User: The target is the ribonuclease P protein component of a Chlamydiota bacterium: MSRLKTNGEYRHLRSHSQSHFGQWIIIDYARFSNEESRYGITVTKKFGKAHERNRFKRIVREAFRLAPLPEGIWMNIRPLKKPQSTLDIKSDLDGFHTQQRAKTSC

The starting nanobody, numbered sequentially, is: QVKLEESGGGLVQAGGSLRLSCAASGSISRIALVGWFRQAPGKEREFVADIPWSSGVTYYADSVKGRFTIYRDNYKNTVYLQMNSLKPEDTAVYYCNARESRSDLDYWGQGTQVTVSS

Predicted starting complex, target first:
């Protein structure tokens, strides 16, 4: 699984995405056929100070290492609330994965 | 069913300001995110800004950051886009978009034209 790297990739995703709402994060996502899954993290200064934003990014990265996700999805992760741990984010990612499986035929 | 009604578009000179409104009605209890997109002639629709209903933490496209402000009125089920320091490049049809929690359904307004003359 790769990261979103360029401003163009983030812009492309944001202009074509749907949104999934967890307890702690929003997942803006789109399916792009024949593409490896990618994720990025958007945290603005309104969320908190630099160390709080960096902590959020760190726990999101760890959660993605723990959660298998479907292929062919680009994702942008942004906070709704300040999570207490990586497990909060993993719970939201697991819920997203379950929701995406339920939307495929049966 | 959710209906979105945009208003506030029009013609303005470069450097001017407009405020767009998006009033939501109908079955709005599931709406979790409201935002604005725009589409200029011959271009793809692009994201402008959004605001989650619960958190209020706003997000902006880089091209409008610092010039545009999205906010909501808690009593009117209305989201506003204050557009300052307008440029001819901001000329587009602006669409309100609302997204439900717990589903992939979204709703679109019919759009409001913003024209910025040089």
């Amino acid at each position: 699984m790769s990261r979103l790297k360029t401003n163009g990739e983030y812009r492309h995703l944001r202009s074509h995405s749907q949104s999934h709402f967890g307890q702690w994060i929003i997942i803006d996502y789109a399916r792009f056929s024949n593409e490896e899954s990618r994720y990025g993290i958007t945290v603005t200064k309104k969320f908190g100070k630099a160390h709080e934003r960096n902590r959020f990014k760190r726990i999101v990265r760890e959660a993605f290492r723990l959660a298998p996700l479907p292929e062919g999805i680009w994702m942008n992760i942004r906070p709704l609330k300040k999570p207490q741990s990586t497990l909060d984010i993993k719970s939201d990612l697991d819920g997203f994965h379950t929701q995406q499986r339920a939307k495929t035929s049966c | 069913q959710v209906k979105l009604e945009e208003s506030g578009g029009g013609l303005v000179q470069a450097g001017g300001s407009l405020r767009l409104s998006c009033a939501a009605s109908g079955s709005i209890s599931r709406i979790a995110l409201v935002g604005w997109f725009r589409q200029a002639p011959g271009k793809e629709r692009e994201f402008v800004a959004d605001i989650p209903w619960s958190s209020g933490v706003t997000y902006y496209a880089d091209s409008v950051k610092g010039r545009f402000t999205i906010y909501r009125d808690n009593y009117k089920n209305t989201v506003y886009l204050q557009m300052n320091s307008l440029k001819p490049e901001d000329t587009a049809v602006y669409y309100c978009n609302a997204r439900e929690s717990r589903s992939d359904l979204d709703y679109w307004g019919q759009g409001t034209q913003v024209t910025v003359s040089s």

All structures and binding outcomes here are computed, not measured.

What happens when the binder's alanine 32 goes to tryptophan, serine 101 to methionine and arginine 102 to leucine?

Reply: The variant ranks far worse than its parent, the starting design. Ala32 rests against target Phe21, Ser101 grazes it, and Arg102 has no steady partner. No reliable pose remains, perhaps because tryptophan crowds Phe21.

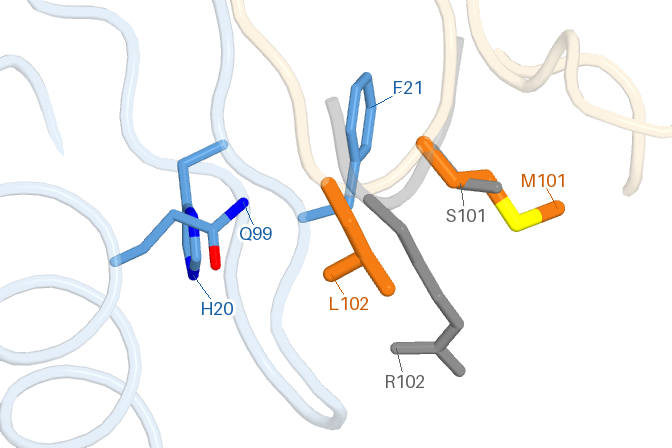
Arginine 102 to leucine and serine 101 to methionine on the parent's pose, with old side chains gray, new ones orange, and target His20, Phe21 and Gln99 blue. The close-ups each come from a single predicted structure, whose polar contacts are dashed; a bond that most other predictions lack is treated as absent in the text.

User: What about leucine 33 to valine, glutamate 100 to aspartate and serine 103 to histidine?

Reply: These mutations are predicted to weaken binding greatly. Leu33 lies against target Phe21, while Glu100 and Ser103 make little or no contact. The pose becomes uncertain, possibly because valine cannot reach that ring.

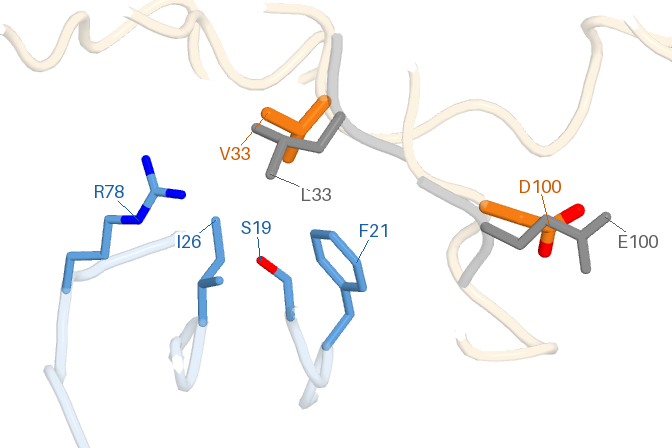
Leucine 33 to valine and glutamate 100 to aspartate, near target Phe21 and Arg78.

User: And aspartate 50 to glutamine with arginine 99 to leucine?

Reply: The pair comes out far behind in the prediction, with no dependable pose. Asp50 forms salt bridges with target Arg14 and Arg78, and Arg99 hydrogen-bonds to target Ser19 and the Ser17 backbone. Neutral glutamine and nonpolar leucine cannot reproduce those respective interactions.

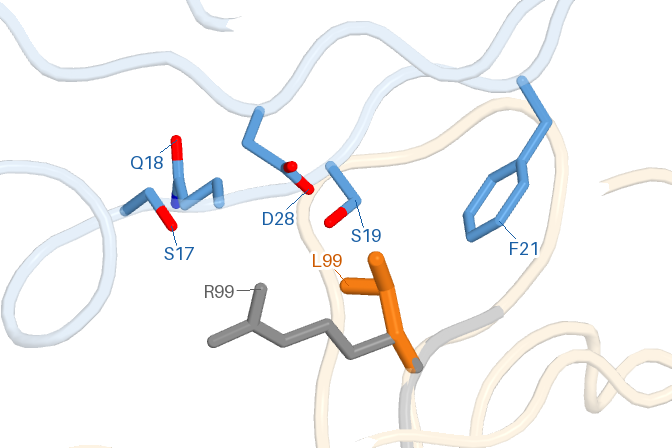
Arginine 99 to leucine on the parent's pose, near target Ser17 and Ser19.

User: How about proline 52 to glutamine and valine 57 to methionine?

Reply: This variant ranks better and becomes the parent. Gln52 keeps proline's contact with target Ile26 and adds a hydrogen bond to the Pro79 backbone. Valine hardly reaches the target, whereas the longer Met57 settles against its Lys46, Phe47 and Pro79. Either mutation could explain the gain. Elsewhere, Leu33 picks up target Arg78, and Ser55 loses target Leu80.

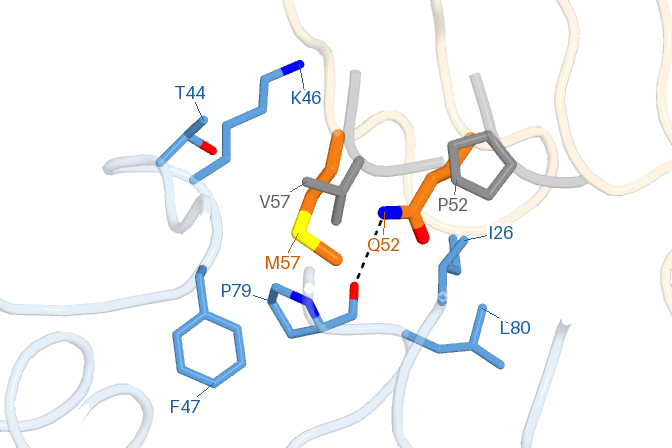
Valine 57 to methionine and proline 52 to glutamine, near target Ile26, Phe47 and Pro79.

User: Alanine 32 to tryptophan with serine 101 to aspartate?

Reply: It ranks far worse than the new parent. Both original residues touch target Phe21, Ser101 only lightly, and the variant has no clear placement. Crowding by tryptophan is again plausible.

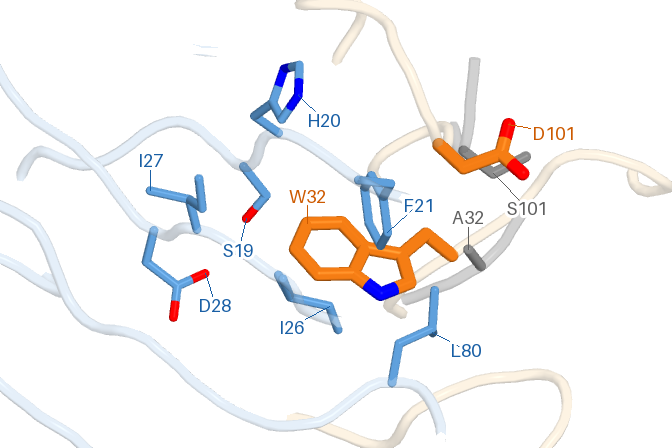
Alanine 32 to tryptophan and serine 101 to aspartate on the parent's pose, near target Phe21.

User: What do leucine 33 to phenylalanine and aspartate 104 to serine do?

Reply: They are predicted to weaken binding sharply, and the pose changes. Residue 33 leaves target Phe21 and Arg78 for Leu69, Pro70 and His97. Residue 104 trades its salt bridge with target Lys103 for a hydrogen bond to Arg31. The ring may not fit leucine's original space.

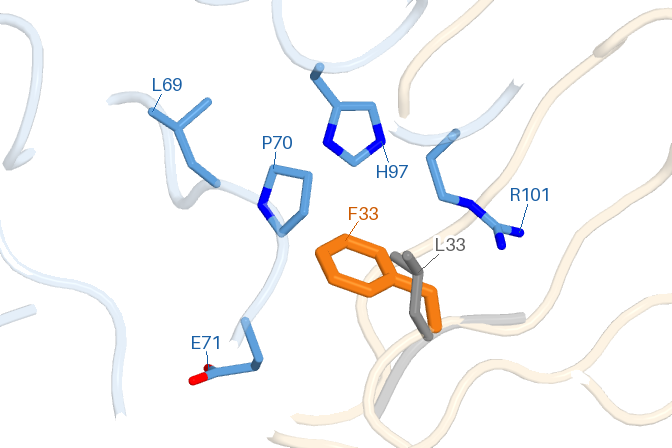
Leucine 33 to phenylalanine, with the parent laid onto the new pose, near target Leu69, Pro70 and His97.

User: And alanine 32 to tyrosine with arginine 99 to serine?

Reply: The prediction puts this far behind, without a settled pose. Tyrosine may crowd target Phe21 where alanine fits, and serine is probably too short for arginine's hydrogen bonds to target Ser17 and Ser19.

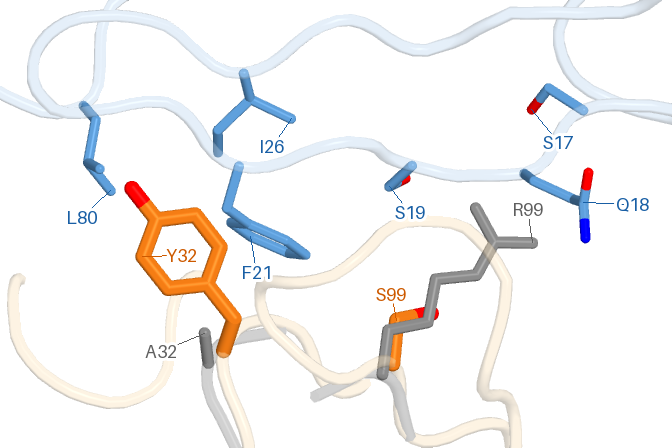
Arginine 99 to serine and alanine 32 to tyrosine on the parent's pose, near target Ser19 and Phe21.

User: Leucine 33 to tyrosine, arginine 99 to glutamate and aspartate 104 to tyrosine?

Reply: Together they rank far worse. They disturb packing against target Phe21 and Arg78, hydrogen bonds to Ser17 and Ser19, and the Lys103 salt bridge. No trustworthy pose emerges, and their effects cannot be separated.

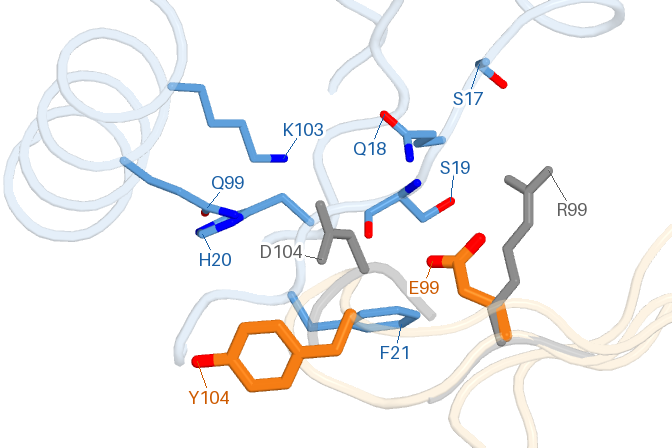
Arginine 99 to glutamate and aspartate 104 to tyrosine on the parent's pose, near target Ser19 and Lys103.

User: What about tyrosine 59 to phenylalanine with arginine 99 to serine?

Reply: Predicted binding is much weaker. Phe59 keeps tyrosine's contacts with target Arg14 and Thr42. Ser99 still touches target Phe21 but loses the hydrogen bonds to Ser17 and Ser19, making it the likelier cause. Other contacts shift too: the backbone bond to target Ser15 passes from binder Phe47 to Arg45.

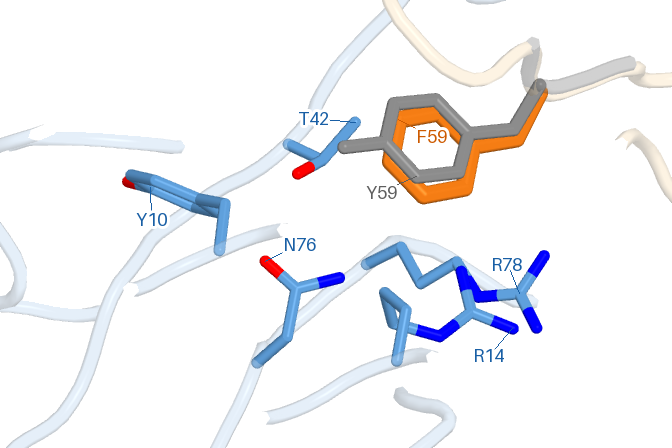
Tyrosine 59 to phenylalanine, near target Arg14 and Thr42.

User: Methionine 57 to valine and tyrosine 59 to aspartate?

Reply: This ranks far worse and cannot be placed reliably. Valine probably gives up methionine's reach to target Phe47 and Pro79, while aspartate puts a charge where a ring lay against target Arg14 and Thr42.

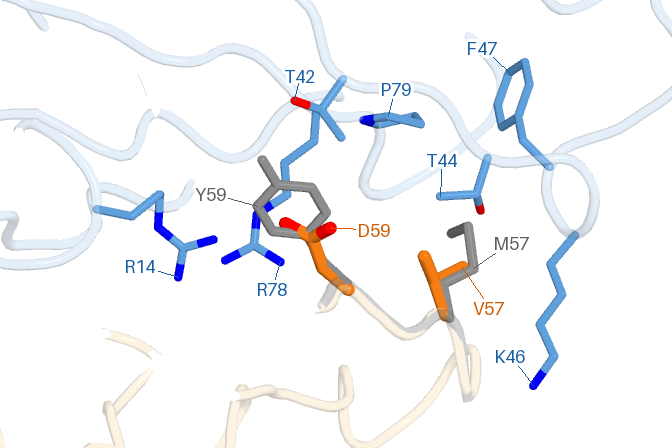
Tyrosine 59 to aspartate and methionine 57 to valine on the parent's pose, near target Arg14 and Phe47.

User: And glycine 56 to glutamate with tyrosine 59 to alanine?

Reply: The pair is predicted to strengthen binding, and both mutations carry forward. Glu56 keeps the backbone hydrogen bond to target Lys46 and adds a salt bridge with it. Ala59 gives up tyrosine's packing and only brushes target Arg14 and Arg78. The charge pairing may drive the gain, though removing the ring could also help.

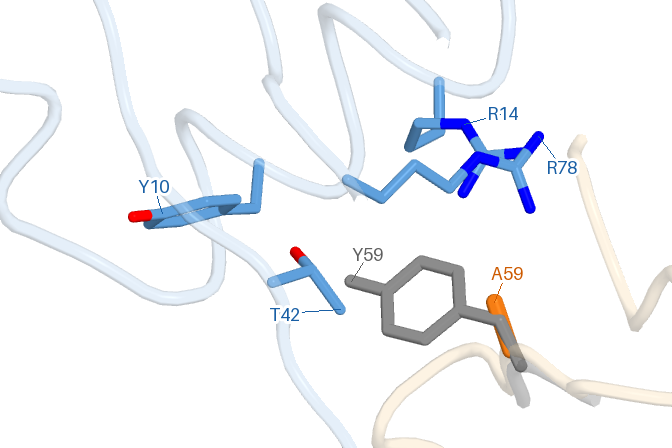
Tyrosine 59 to alanine, near target Arg14, Thr42 and Arg78.

User: How about threonine 58 to aspartate, serine 101 to valine and aspartate 104 to histidine?

Reply: This variant comes out ahead in the prediction and is the new parent. Threonine only grazes target Thr44, but Asp58 hydrogen-bonds to it and forms a salt bridge with target Lys46, apparently taking over from Glu56. That probably outweighs Val101's lighter contact with target Phe21 and His104's loss of the salt bridge to target Lys103.

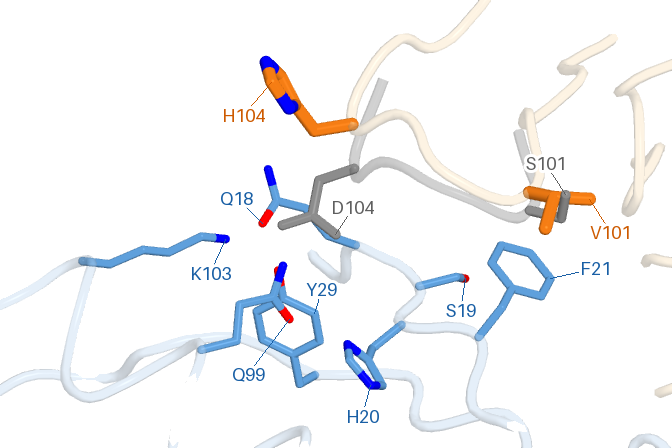
Aspartate 104 to histidine and serine 101 to valine, near target Gln18, Phe21 and Lys103.

User: Glutamate 56 to glycine, aspartate 58 to threonine and arginine 99 to tryptophan?

Reply: These rank far worse, leaving the pose unresolved. The acids beside target Lys46 disappear, and tryptophan is unlikely to match arginine's bonds to target Ser17 and Ser19.

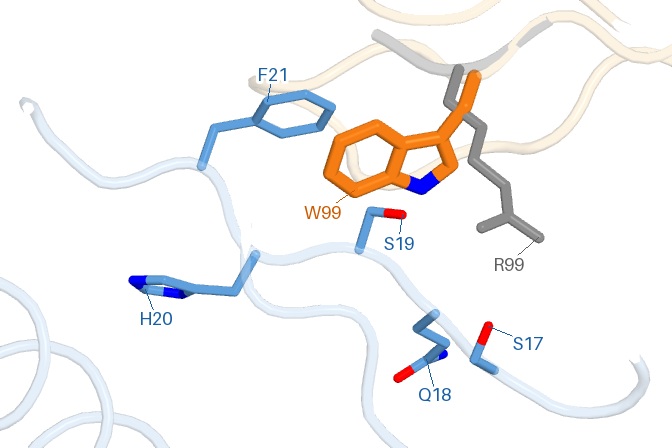
Arginine 99 to tryptophan on the parent's pose, near target Ser17 and Ser19.

User: What of leucine 33 to valine, glutamine 52 to aspartate and glutamate 56 to glycine?

Reply: Binding is predicted to weaken greatly, with no convincing pose. The shorter residues at 33 and 52 may miss target Phe21, Arg78 and the Pro79 backbone. Glycine could in principle keep the backbone bond to target Lys46.

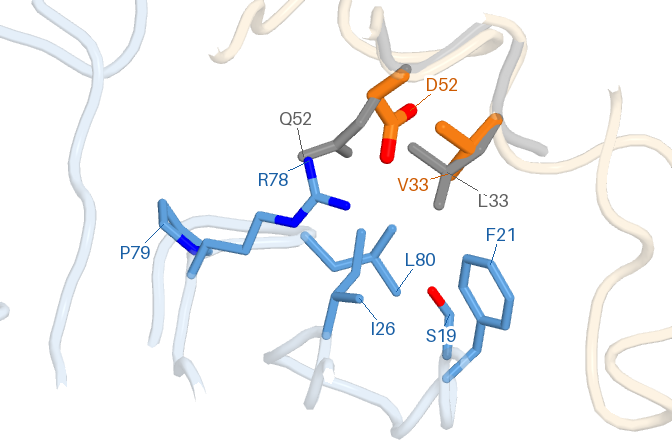
Leucine 33 to valine and glutamine 52 to aspartate on the parent's pose, near target Phe21 and Pro79.

User: Leucine 33 to arginine and arginine 99 to lysine?

Reply: This falls far behind in the prediction, its placement uncertain. Arg33 brings positive charge where leucine meets target Arg78, which may repel it. Lys99 retains the charge but lacks the branched group that presumably bridges target Ser17 and Ser19.

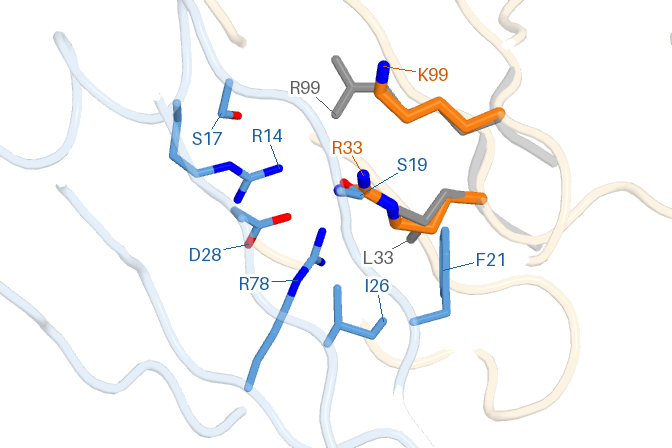
Leucine 33 to arginine and arginine 99 to lysine on the parent's pose, near target Ser19 and Arg78.

User: And leucine 33 to glycine with valine 101 to glycine?

Reply: The variant ranks far worse and has no firm pose. Val101 only skims target Phe21, so losing Leu33's packing against target Phe21 and Arg78 seems more costly, although added flexibility could contribute.

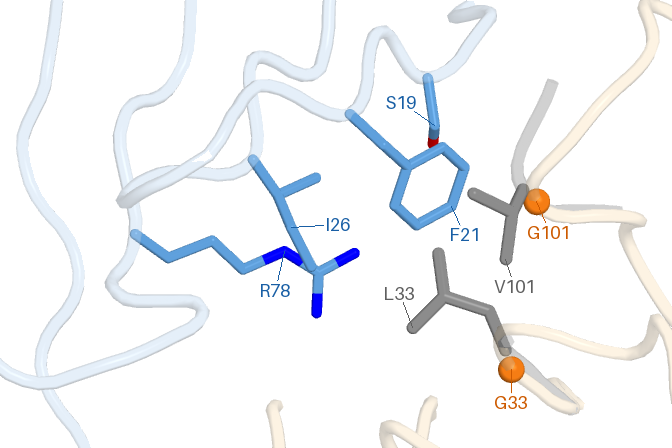
Leucine 33 to glycine and valine 101 to glycine on the parent's pose, near target Phe21 and Arg78.

User: Alanine 59 to proline and valine 101 to methionine?

Reply: They come out far behind in the prediction, without a reliable pose. Both original residues touch the target only lightly, so the contacts do not explain this. Proline might distort the binder's backbone.

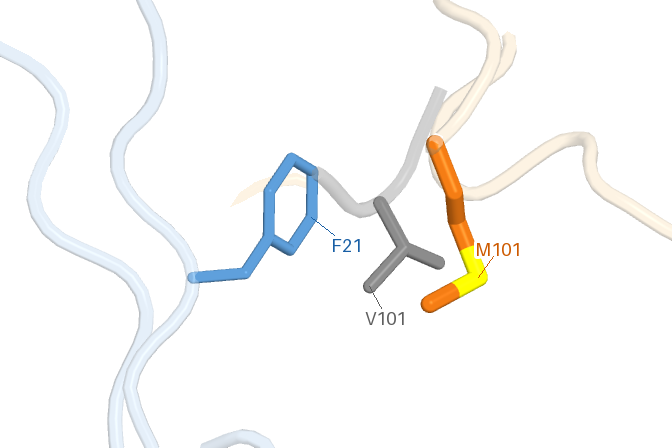
Valine 101 to methionine on the parent's pose, near target Phe21.

User: Which design ranks best, and what does this target want?

Reply: The best carries Gln52, Glu56, Met57, Asp58, Ala59, Val101 and His104, and ranks far better than the start, with a confidently predicted interface: QVKLEESGGGLVQAGGSLRLSCAASGSISRIALVGWFRQAPGKEREFVADIQWSSEMDAYADSVKGRFTIYRDNYKNTVYLQMNSLKPEDTAVYYCNAREVRSHLDYWGQGTQVTVSS

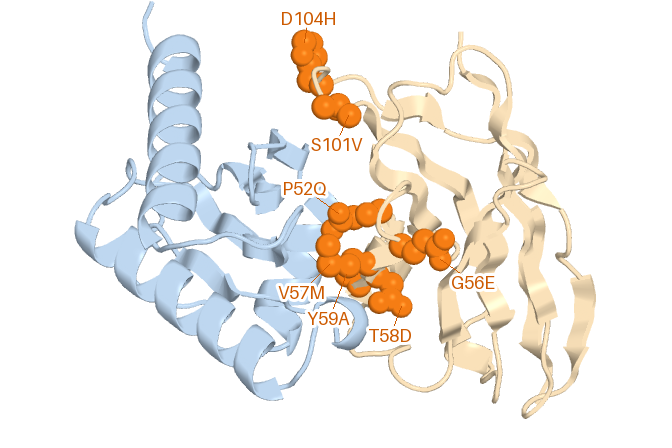
The final complex, with the target pale blue, the binder pale orange and mutated side chains as orange spheres.

The predictions favor a small Ala32 and an aliphatic Leu33 against target Phe21, with Arg99 hydrogen-bonding to target Ser17 and Ser19. They favor acids facing basic residues: Asp50 at target Arg14 and Arg78, and Glu56 and Asp58 around target Lys46. Nearby, the polar Gln52 reaches the target's Pro79 backbone, and the long, hydrophobic Met57 covers target Phe47, Pro79 and Leu80. The binder's framework residues Phe37, Glu44, Phe47 and Asp62 also make contact but are untested.

The predictions disfavor bulky aromatics at binder position 32, resizing or charging 33, replacing Arg99, and aspartate or proline at 59. Every variant combines mutations, so each single-position preference remains an inference.